The target is a DNA binding domain-containing protein of the excisionase family from Bacillota, possibly a single domain of it.

Target sequence: MSTTLSSKDAYSLMLKDYPDVMNIDQMCEILGVSTKTGYKLLKNGDVTYIKIGRTYRIPKAHIISYLRVGNEQPSI

Starting nanobody, numbered sequentially along the chain rather than by an antibody scheme: QVQLVESVGGLVQPGDSLRLSCAASGPTPSDFPAAWFRQVPGKEREFVSHITWRGRTNYADSVEGRFTISRDSAKRTVYLQMNTLAPEDTAAYYCAALLPLRSPGDRPRFQISWGQGTLVTVSS

Predicted structure:
Amino acid sequence: MSTTLSSKDAYSLMLKDYPDVMNIDQMCEILGVSTKTGYKLLKNGDVTYIKIGRTYRIPKAHIISYLRVGNEQPSI
Amino acid sequence: QVQLVESVGGLVQPGDSLRLSCAASGPTPSDFPAAWFRQVPGKEREFVSHITWRGRTNYADSVEGRFTISRDSAKRTVYLQMNTLAPEDTAAYYCAALLPLRSPGDRPRFQISWGQGTLVTVSS
Repeated sequence: MSTTLSSKDAYSLMLKDYPDVMNIDQMCEILGVSTKTGYKLLKNGDVTYIKIGRTYRIPKAHIISYLRVGNEQPSI
Repeated sequence: QVQLVESVGGLVQPGDSLRLSCAASGPTPSDFPAAWFRQVPGKEREFVSHITWRGRTNYADSVEGRFTISRDSAKRTVYLQMNTLAPEDTAAYYCAALLPLRSPGDRPRFQISWGQGTLVTVSS
């Protein structure tokens, strides 16, 4: 039975080259969606963010949390 | 439901090349974020390569310069070209893809789908 990876999210490993705080273009790149859809995710509260002035700052951890909801596989 | 079907691996000699493929079947976009991971028995799963939906690529230091990830959007297939293989590259290789999943209430949800694993053996 391994190990440190089973306690680590594969999403974190997959995204290791991305910065800890991203802009919307980077988030959309990760999620494979248009910028329009990306804004919808933020406005709907699916991914929480920090807005500083006119700039969206999306923590990588928040994107990972969003992704993990469907993939941590509880038995649903 | 989307399935990721990996190509057959193989036994090769040091210095050889091998290309792995990972085809998505089912309702998927033509382009999607995808990655390759590998695992040596008894060790943790290791990141190998990643390609974004726009085609930007990233590589683990151990494979950069030798491996190339690419995609054929029409075939919904992701490839890993492995050149200059060494015994240290022996592992089970897994493709992963981040694919949209419809959720209740019409909110977009995304999930990593994994291939079945493909064994690549580089003899010493």

Every structure and every statement about binding here comes from prediction, not from measurement.

Round 1 makes P33L/Q111G in the starting design and is predicted to leave binding about the same. In CDR1, P33 only grazes the target's M14 and E29 to G32, whereas leucine packs against M14. In CDR3, glycine gives up the packing of Q111 on the target's N71, while the binder's L98 picks up the target's I30. Gain and loss may offset each other, but the pair cannot be separated. Neither mutation is kept.

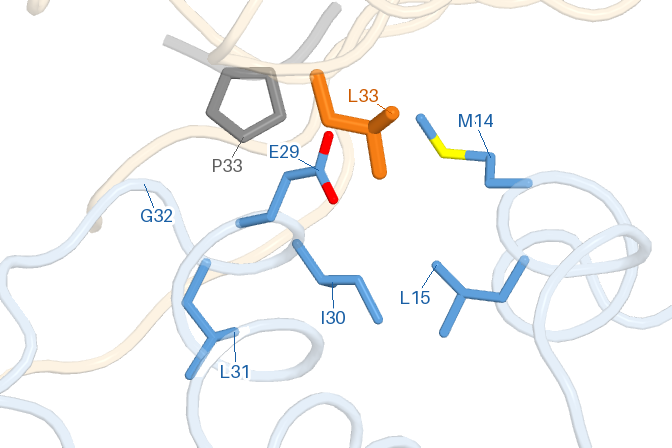
P33L near the target's M14 and E29 to G32, with the old side chain gray, the new one orange and target residues blue. Each close-up shows one of several predicted models, with close polar atoms joined by dashes; the text counts only contacts that most of the models share.

Round 2 tries A35Y, with no appreciable change in predicted binding. The small CDR1 alanine rests on M14, a helical methionine of the target. Tyrosine needs far more room, and its pose is too uncertain to show how it would fit. The contacts leave the neutral outcome unexplained, and A35 stays.

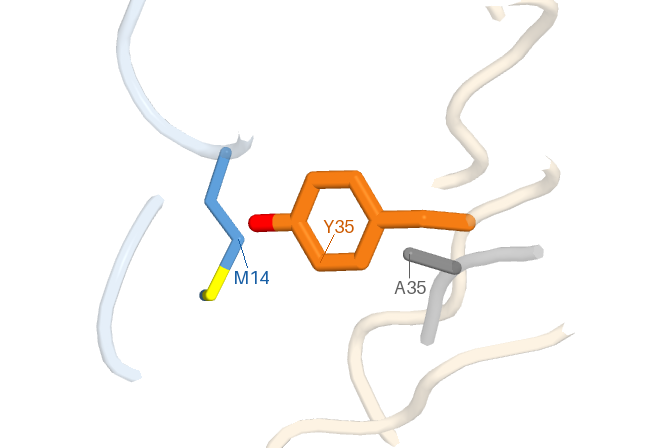
A35Y beside the target's M14.

In round 3, P108I is predicted to strengthen binding. This CDR3 position packs on the target's L41 and makes a backbone hydrogen bond to the target's Y66, both before and after the mutation. Elsewhere, the binder's framework F47 gains packing on the target's M14. Isoleucine may fit the hydrophobic surface of L41 better than proline, or free the loop backbone to settle, though the local contacts do not say which. This becomes the best design so far.

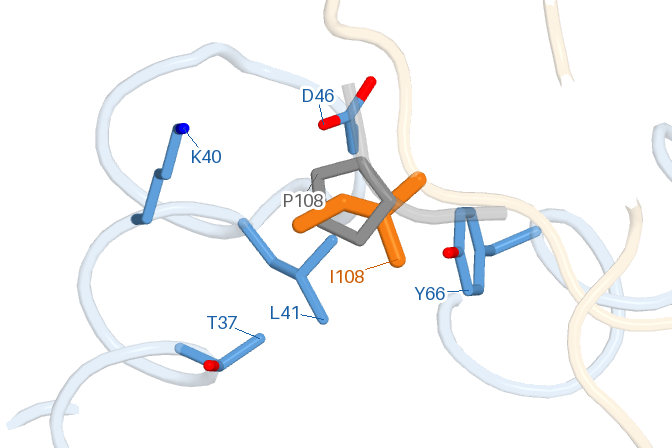
P108I among the target's T37, K40, L41, D46 and Y66.

Round 4 combines P33I/I112L, and the design is predicted to bind worse. In the best design so far, P33 packs on the target's G32, and I112 in CDR3 holds the target's Y11 through packing and a backbone hydrogen bond. Neither replacement can be placed with confidence. One removes a proline's constraint on CDR1 and the other moves a side-chain branch, but this round cannot assign the loss to either. Both are dropped.

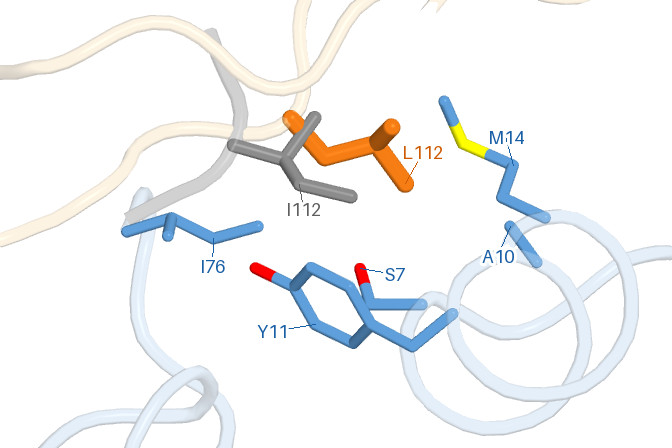
I112L near the target's S7, A10, Y11 and M14.

Round 5, H50I/I108V, is predicted to weaken binding greatly. H50 in CDR2 packs on the target's M14 and hydrogen bonds to its backbone, a bond that an isoleucine side chain cannot make. Valine at 108 offers one carbon less to the target's L41. Either change could be costly, but the new residues have no reliable modelled position and their effects are entangled. H50 and I108 remain.

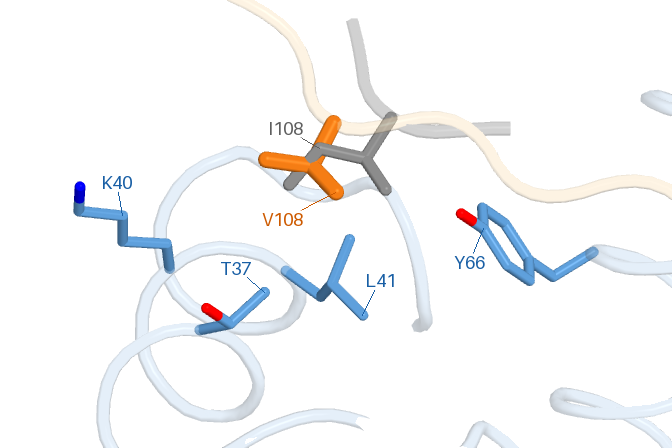
I108V with the target's T37, K40, L41 and Y66.

The mutation in round 6, N58L, is expected to hurt. N58 in CDR2 makes only glancing contact with the target's M14 and D17. Leucine packs on D17, but the binder's F47 loses its packing on M14. Pressing a hydrophobic side chain against a charged loop residue is probably a poor trade for that nonpolar contact, and the mutation is discarded.

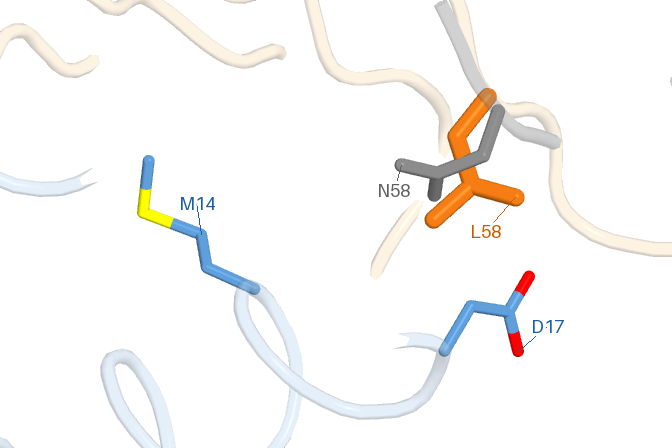
N58L next to the target's M14 and D17.

Round 7 introduces I108N, which is predicted to bind worse than the best design so far. Isoleucine supplies packing on the target's L41 and a backbone hydrogen bond to Y66, while the position of asparagine is unresolved. A polar amide is plausibly a poor partner for a leucine, even though its size is close to that of isoleucine. I108 stays.

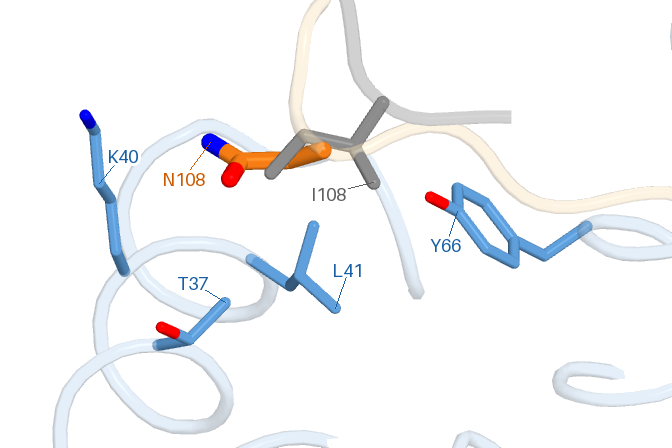
I108N near the target's T37, K40, L41 and Y66.

With I108W in round 8, binding is predicted to weaken. The backbone hydrogen bond to the target's Y66 survives, but the packing on L41 does not. Hydrophobicity alone therefore seems insufficient here: the broad, flat indole apparently cannot sit where a compact aliphatic side chain does. Tryptophan is not kept.

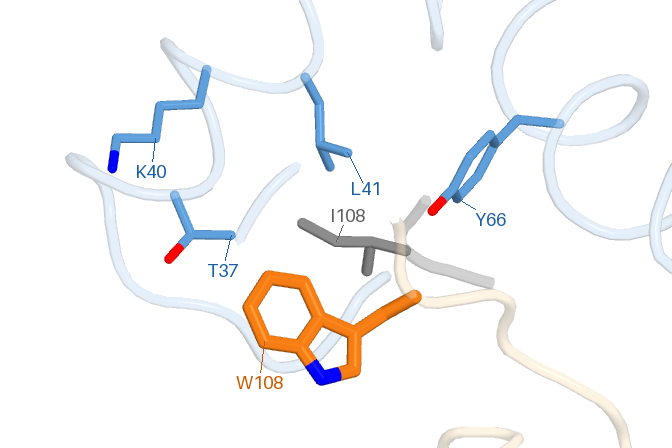
I108W alongside the target's T37, K40, L41 and Y66.

Round 9 tests P33A, and it is expected to hurt binding. Proline lies against the target's loop residue G32, whereas the prediction cannot settle on a place for alanine. The ring may contribute both contact surface and a stiffer CDR1. Leucine was tolerated here alongside Q111G, so proline does not appear indispensable, but it stays.

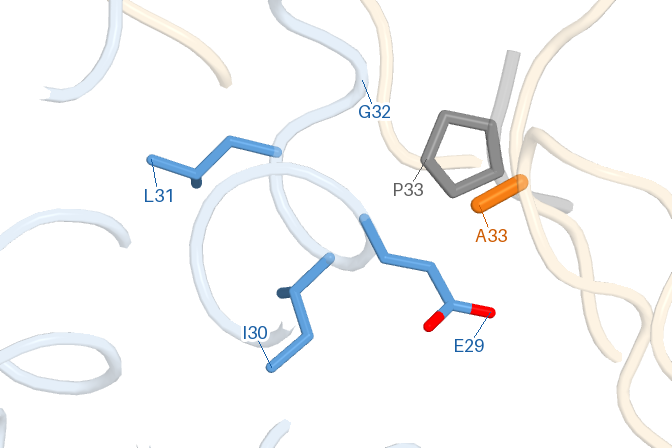
P33A near the target's E29, I30, L31 and G32.

In round 10, N58S is predicted to bind about as well as the best design so far. Like asparagine, serine just brushes the target's M14 and D17, and the binder's neighboring Y59 gains a backbone hydrogen bond to the target's K16. A small polar residue seems to suit this edge better than leucine did, but the new bond brings no clear benefit. N58 is retained.

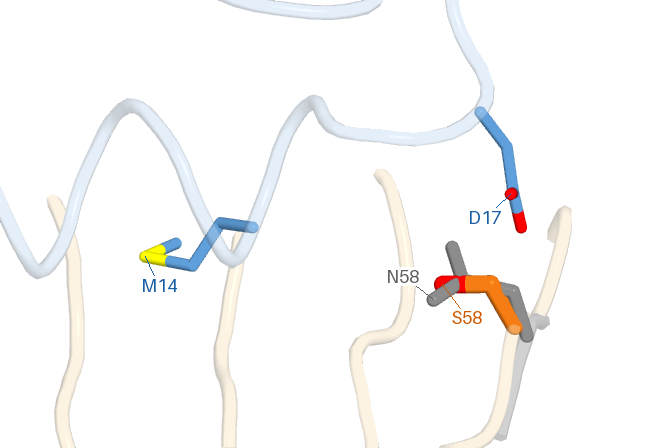
N58S beside the target's M14 and D17.

Round 11 makes W53S and is predicted to strengthen binding. The CDR2 tryptophan packs on the target's G32 and V33. Serine gives that up and instead hydrogen bonds to the backbone of the target's E29, while the binder's R109 in CDR3 gains packing on the target's Y66. Where a target helix ends in a loop, exposed backbone may be better served by a small hydroxyl than by a bulky ring. The mutation joins P108I in the best design so far.

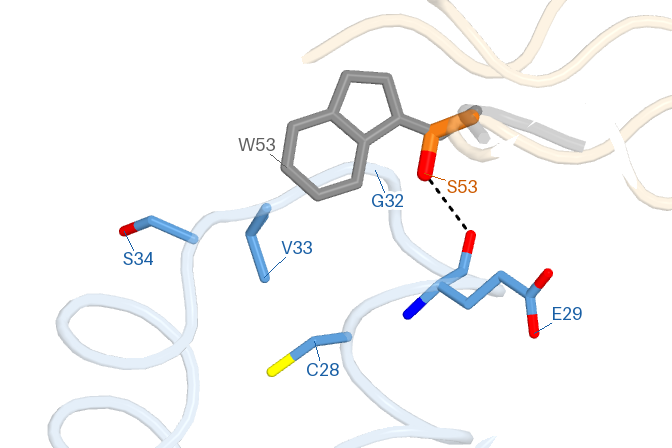
W53S with the target's C28, E29, G32, V33 and S34.

Round 12, I108E, is predicted to weaken binding. Glutamate keeps the backbone hydrogen bond to the target's Y66 but packs on T37 instead of L41. The binder's R109 loses its salt bridge with the target's D46, although the binder's R56 gains one with the target's E29. The acid probably both avoids the hydrophobic leucine and disturbs the charge pairing next door. Isoleucine stays.

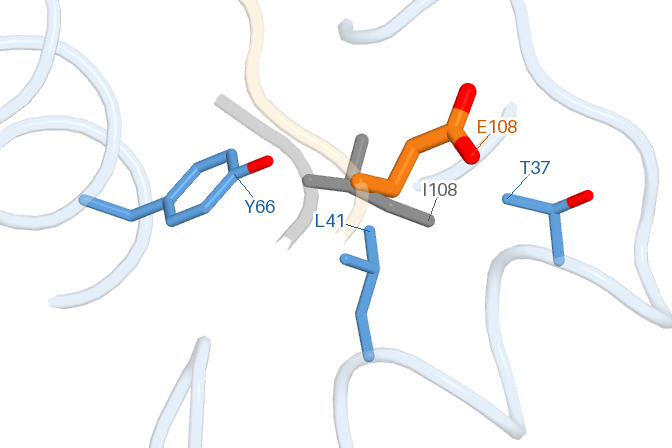
I108E near the target's T37, L41 and Y66.

For S103K in round 13, predicted binding is essentially unchanged. Neither serine nor lysine at this CDR3 position touches the target consistently, so the added charge has no steady partner. The binder's L98 loses packing on the target's Y11, and the binder's I112 loses a backbone hydrogen bond to the target's N71, without evident cost. The mutation is not adopted.

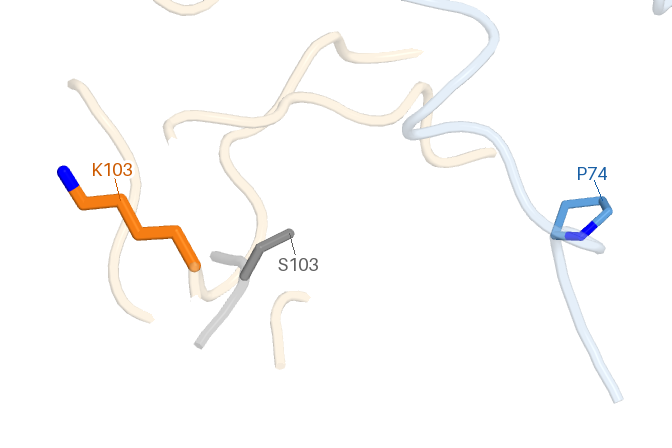
S103K near the target's P74.

Round 14 pairs S103I/F110W, and the design is predicted to bind much worse. Position 103 still has no lasting contact. F110 in CDR3 packs on the target's V33, Y66 and L67, and tryptophan keeps V33 and Y66 but loses L67. The binder's F47 packing, R109 salt bridge and I112 bond to the target's N71 also disappear, while its R56 pairs with the target's E29. An oversized ring could be shifting the whole interface, though S103I may share the responsibility. Neither is kept.

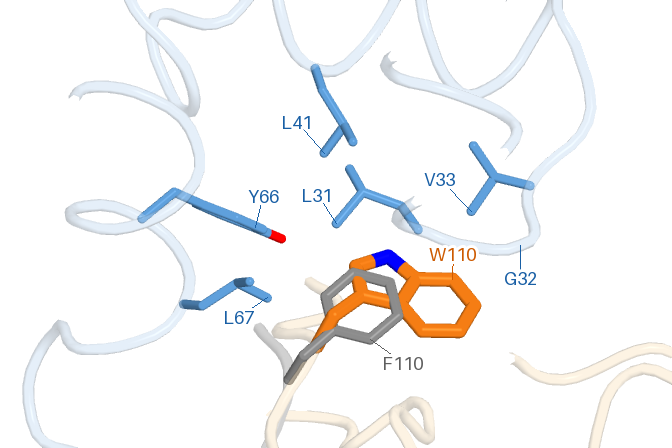
F110W among the target's L31, G32, V33, L41, Y66 and L67.

In round 15, I112L on its own is predicted to bind better. Leucine preserves the backbone hydrogen bonds to the target's Y11 and N71 and the packing on Y11, and extends that packing to S7 and M14. The binder's R109 also gains contact with the target's V69. Moving the branch one carbon outward apparently lets the side chain cover more of this helix face. The loss in round 4 may thus have come from P33I, although W53S has been added since. I112L enters the best design so far.

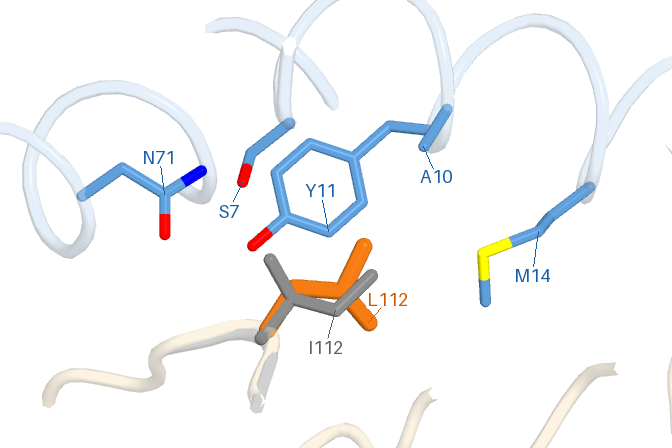
I112L with the target's S7, A10, Y11, M14 and N71.

Round 16 tries T28I, which is expected neither to help nor to hurt. This CDR1 position makes no steady contact as either residue, so the extra hydrophobic surface has nothing to cover. The binder's F110 gains packing on the target's L31 and L67, a distant change with no obvious link to the mutation. T28 remains.

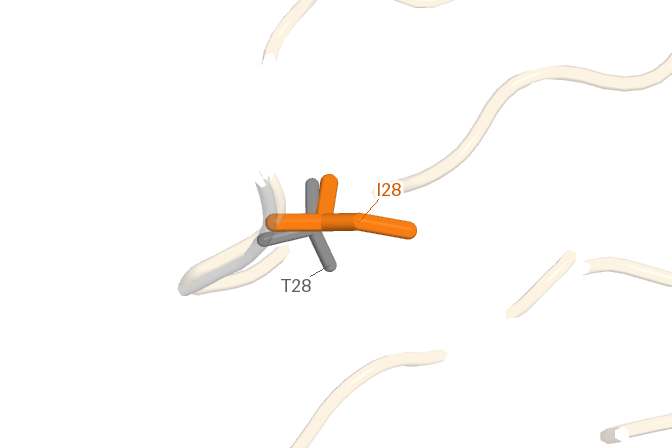
T28I, with no target residue close enough to be drawn.

L98M, in round 17, leaves predicted binding about where it was. Both side chains reach from CDR3 to the target's Y11, L31 and L67. The binder's F110 gains the target's L67, while the binder's P33 loses the target's G32. This hydrophobic patch seems to accept a flexible methionine as readily as a branched leucine of similar volume. Leucine is retained.

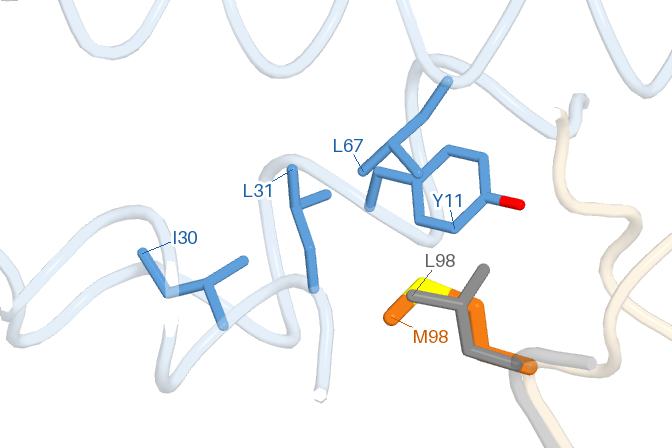
L98M against the target's Y11, I30, L31 and L67.

Round 18 makes L112S and is predicted to weaken binding sharply. Leucine's packing on the target's S7, Y11 and M14 and its backbone hydrogen bonds give way to a faint touch on Y11. The binder's F37, L98 and R109 lose packing on the target's L13, Y11 and Y66 respectively, with only F110 gaining, on the target's L31. Serine has the same backbone groups, so the hydrophobic side chain probably anchors this stretch and holds them in bonding position. L112 stays.

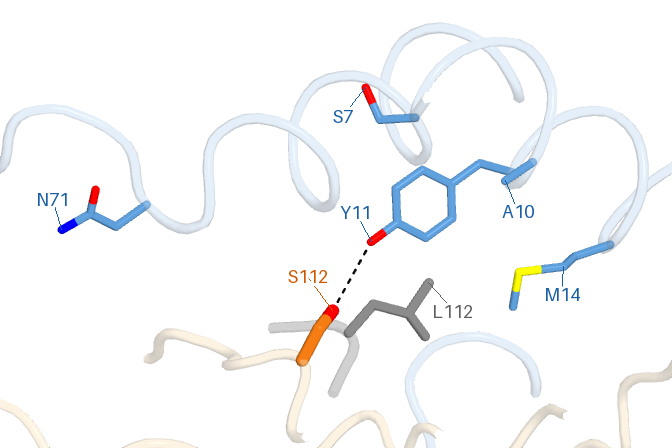
L112S near the target's S7, A10, Y11, M14 and N71.

In round 19, T52S/N58S is expected to help. Serine at 52 keeps threonine's hydrogen bond and packing with the target's E29. Serine at 58 packs on the target's D17, which asparagine only skims, and the binder's R56 gains a hydrogen bond to the D17 backbone. Smaller polar side chains may let CDR2 lie closer to this loop. N58S alone was neutral in an earlier design and T52S is never tried alone, so the credit belongs to the pair. Both are kept.

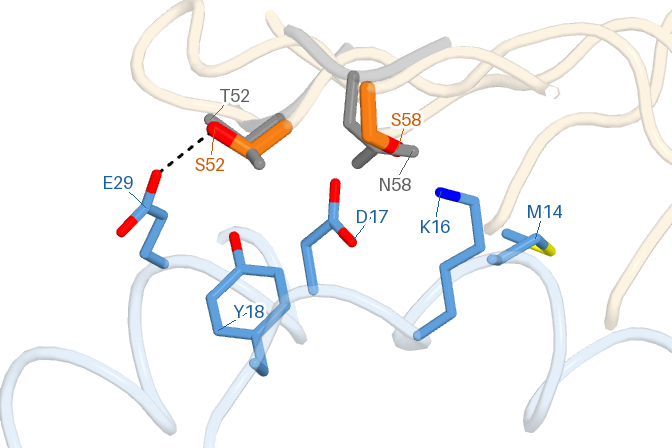
T52S/N58S with the target's M14, K16, D17, Y18 and E29.

The best design overall carries T52S/W53S/N58S/P108I/I112L. It is predicted to bind far better than the start, and its interface is modelled with confidence.

Final sequence: QVQLVESVGGLVQPGDSLRLSCAASGPTPSDFPAAWFRQVPGKEREFVSHISSRGRTSYADSVEGRFTISRDSAKRTVYLQMNTLAPEDTAAYYCAALLPLRSPGDRIRFQLSWGQGTLVTVSS

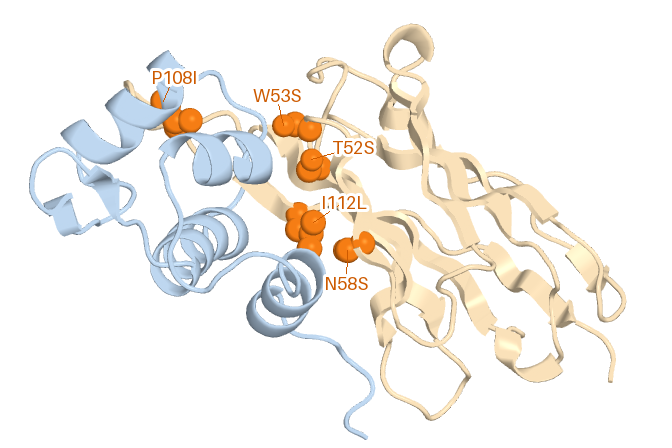
The whole final complex, with the target pale blue, the binder pale orange and the side chains that differ from the start as orange spheres.

The predictions favor a binder that covers the target's hydrophobic helix surfaces with closely fitted side chains. Leucine is preferred at binder position 112, on the target's Y11 and M14, with backbone hydrogen bonds to Y11 and N71. The binder's A35, F37, F47 and H50 surround the target's M14, and its W114 rests on the target's A10. Position 98 takes leucine or methionine against the target's Y11, L31 and L67. Position 108 does best with isoleucine on the target's L41, beside the binder's R109, which pairs with the target's D46, and F110, which packs on the target's V33 and Y66.

Along the polar edge, the predictions favor small hydroxyl side chains in CDR2: serine at 53 for the backbone of the target's E29, and serines at 52 and 58, supported only as a pair, for E29 and D17.

They disfavor serine at binder position 112, asparagine, glutamate or tryptophan at 108, leucine at 58, alanine at 33 and the original tryptophan at 53. H50I/I108V and S103I/F110W are best avoided as combinations, with individual blame unsettled. Single mutations at 28 and 103, which make no steady contact with the target, offer no predicted gain.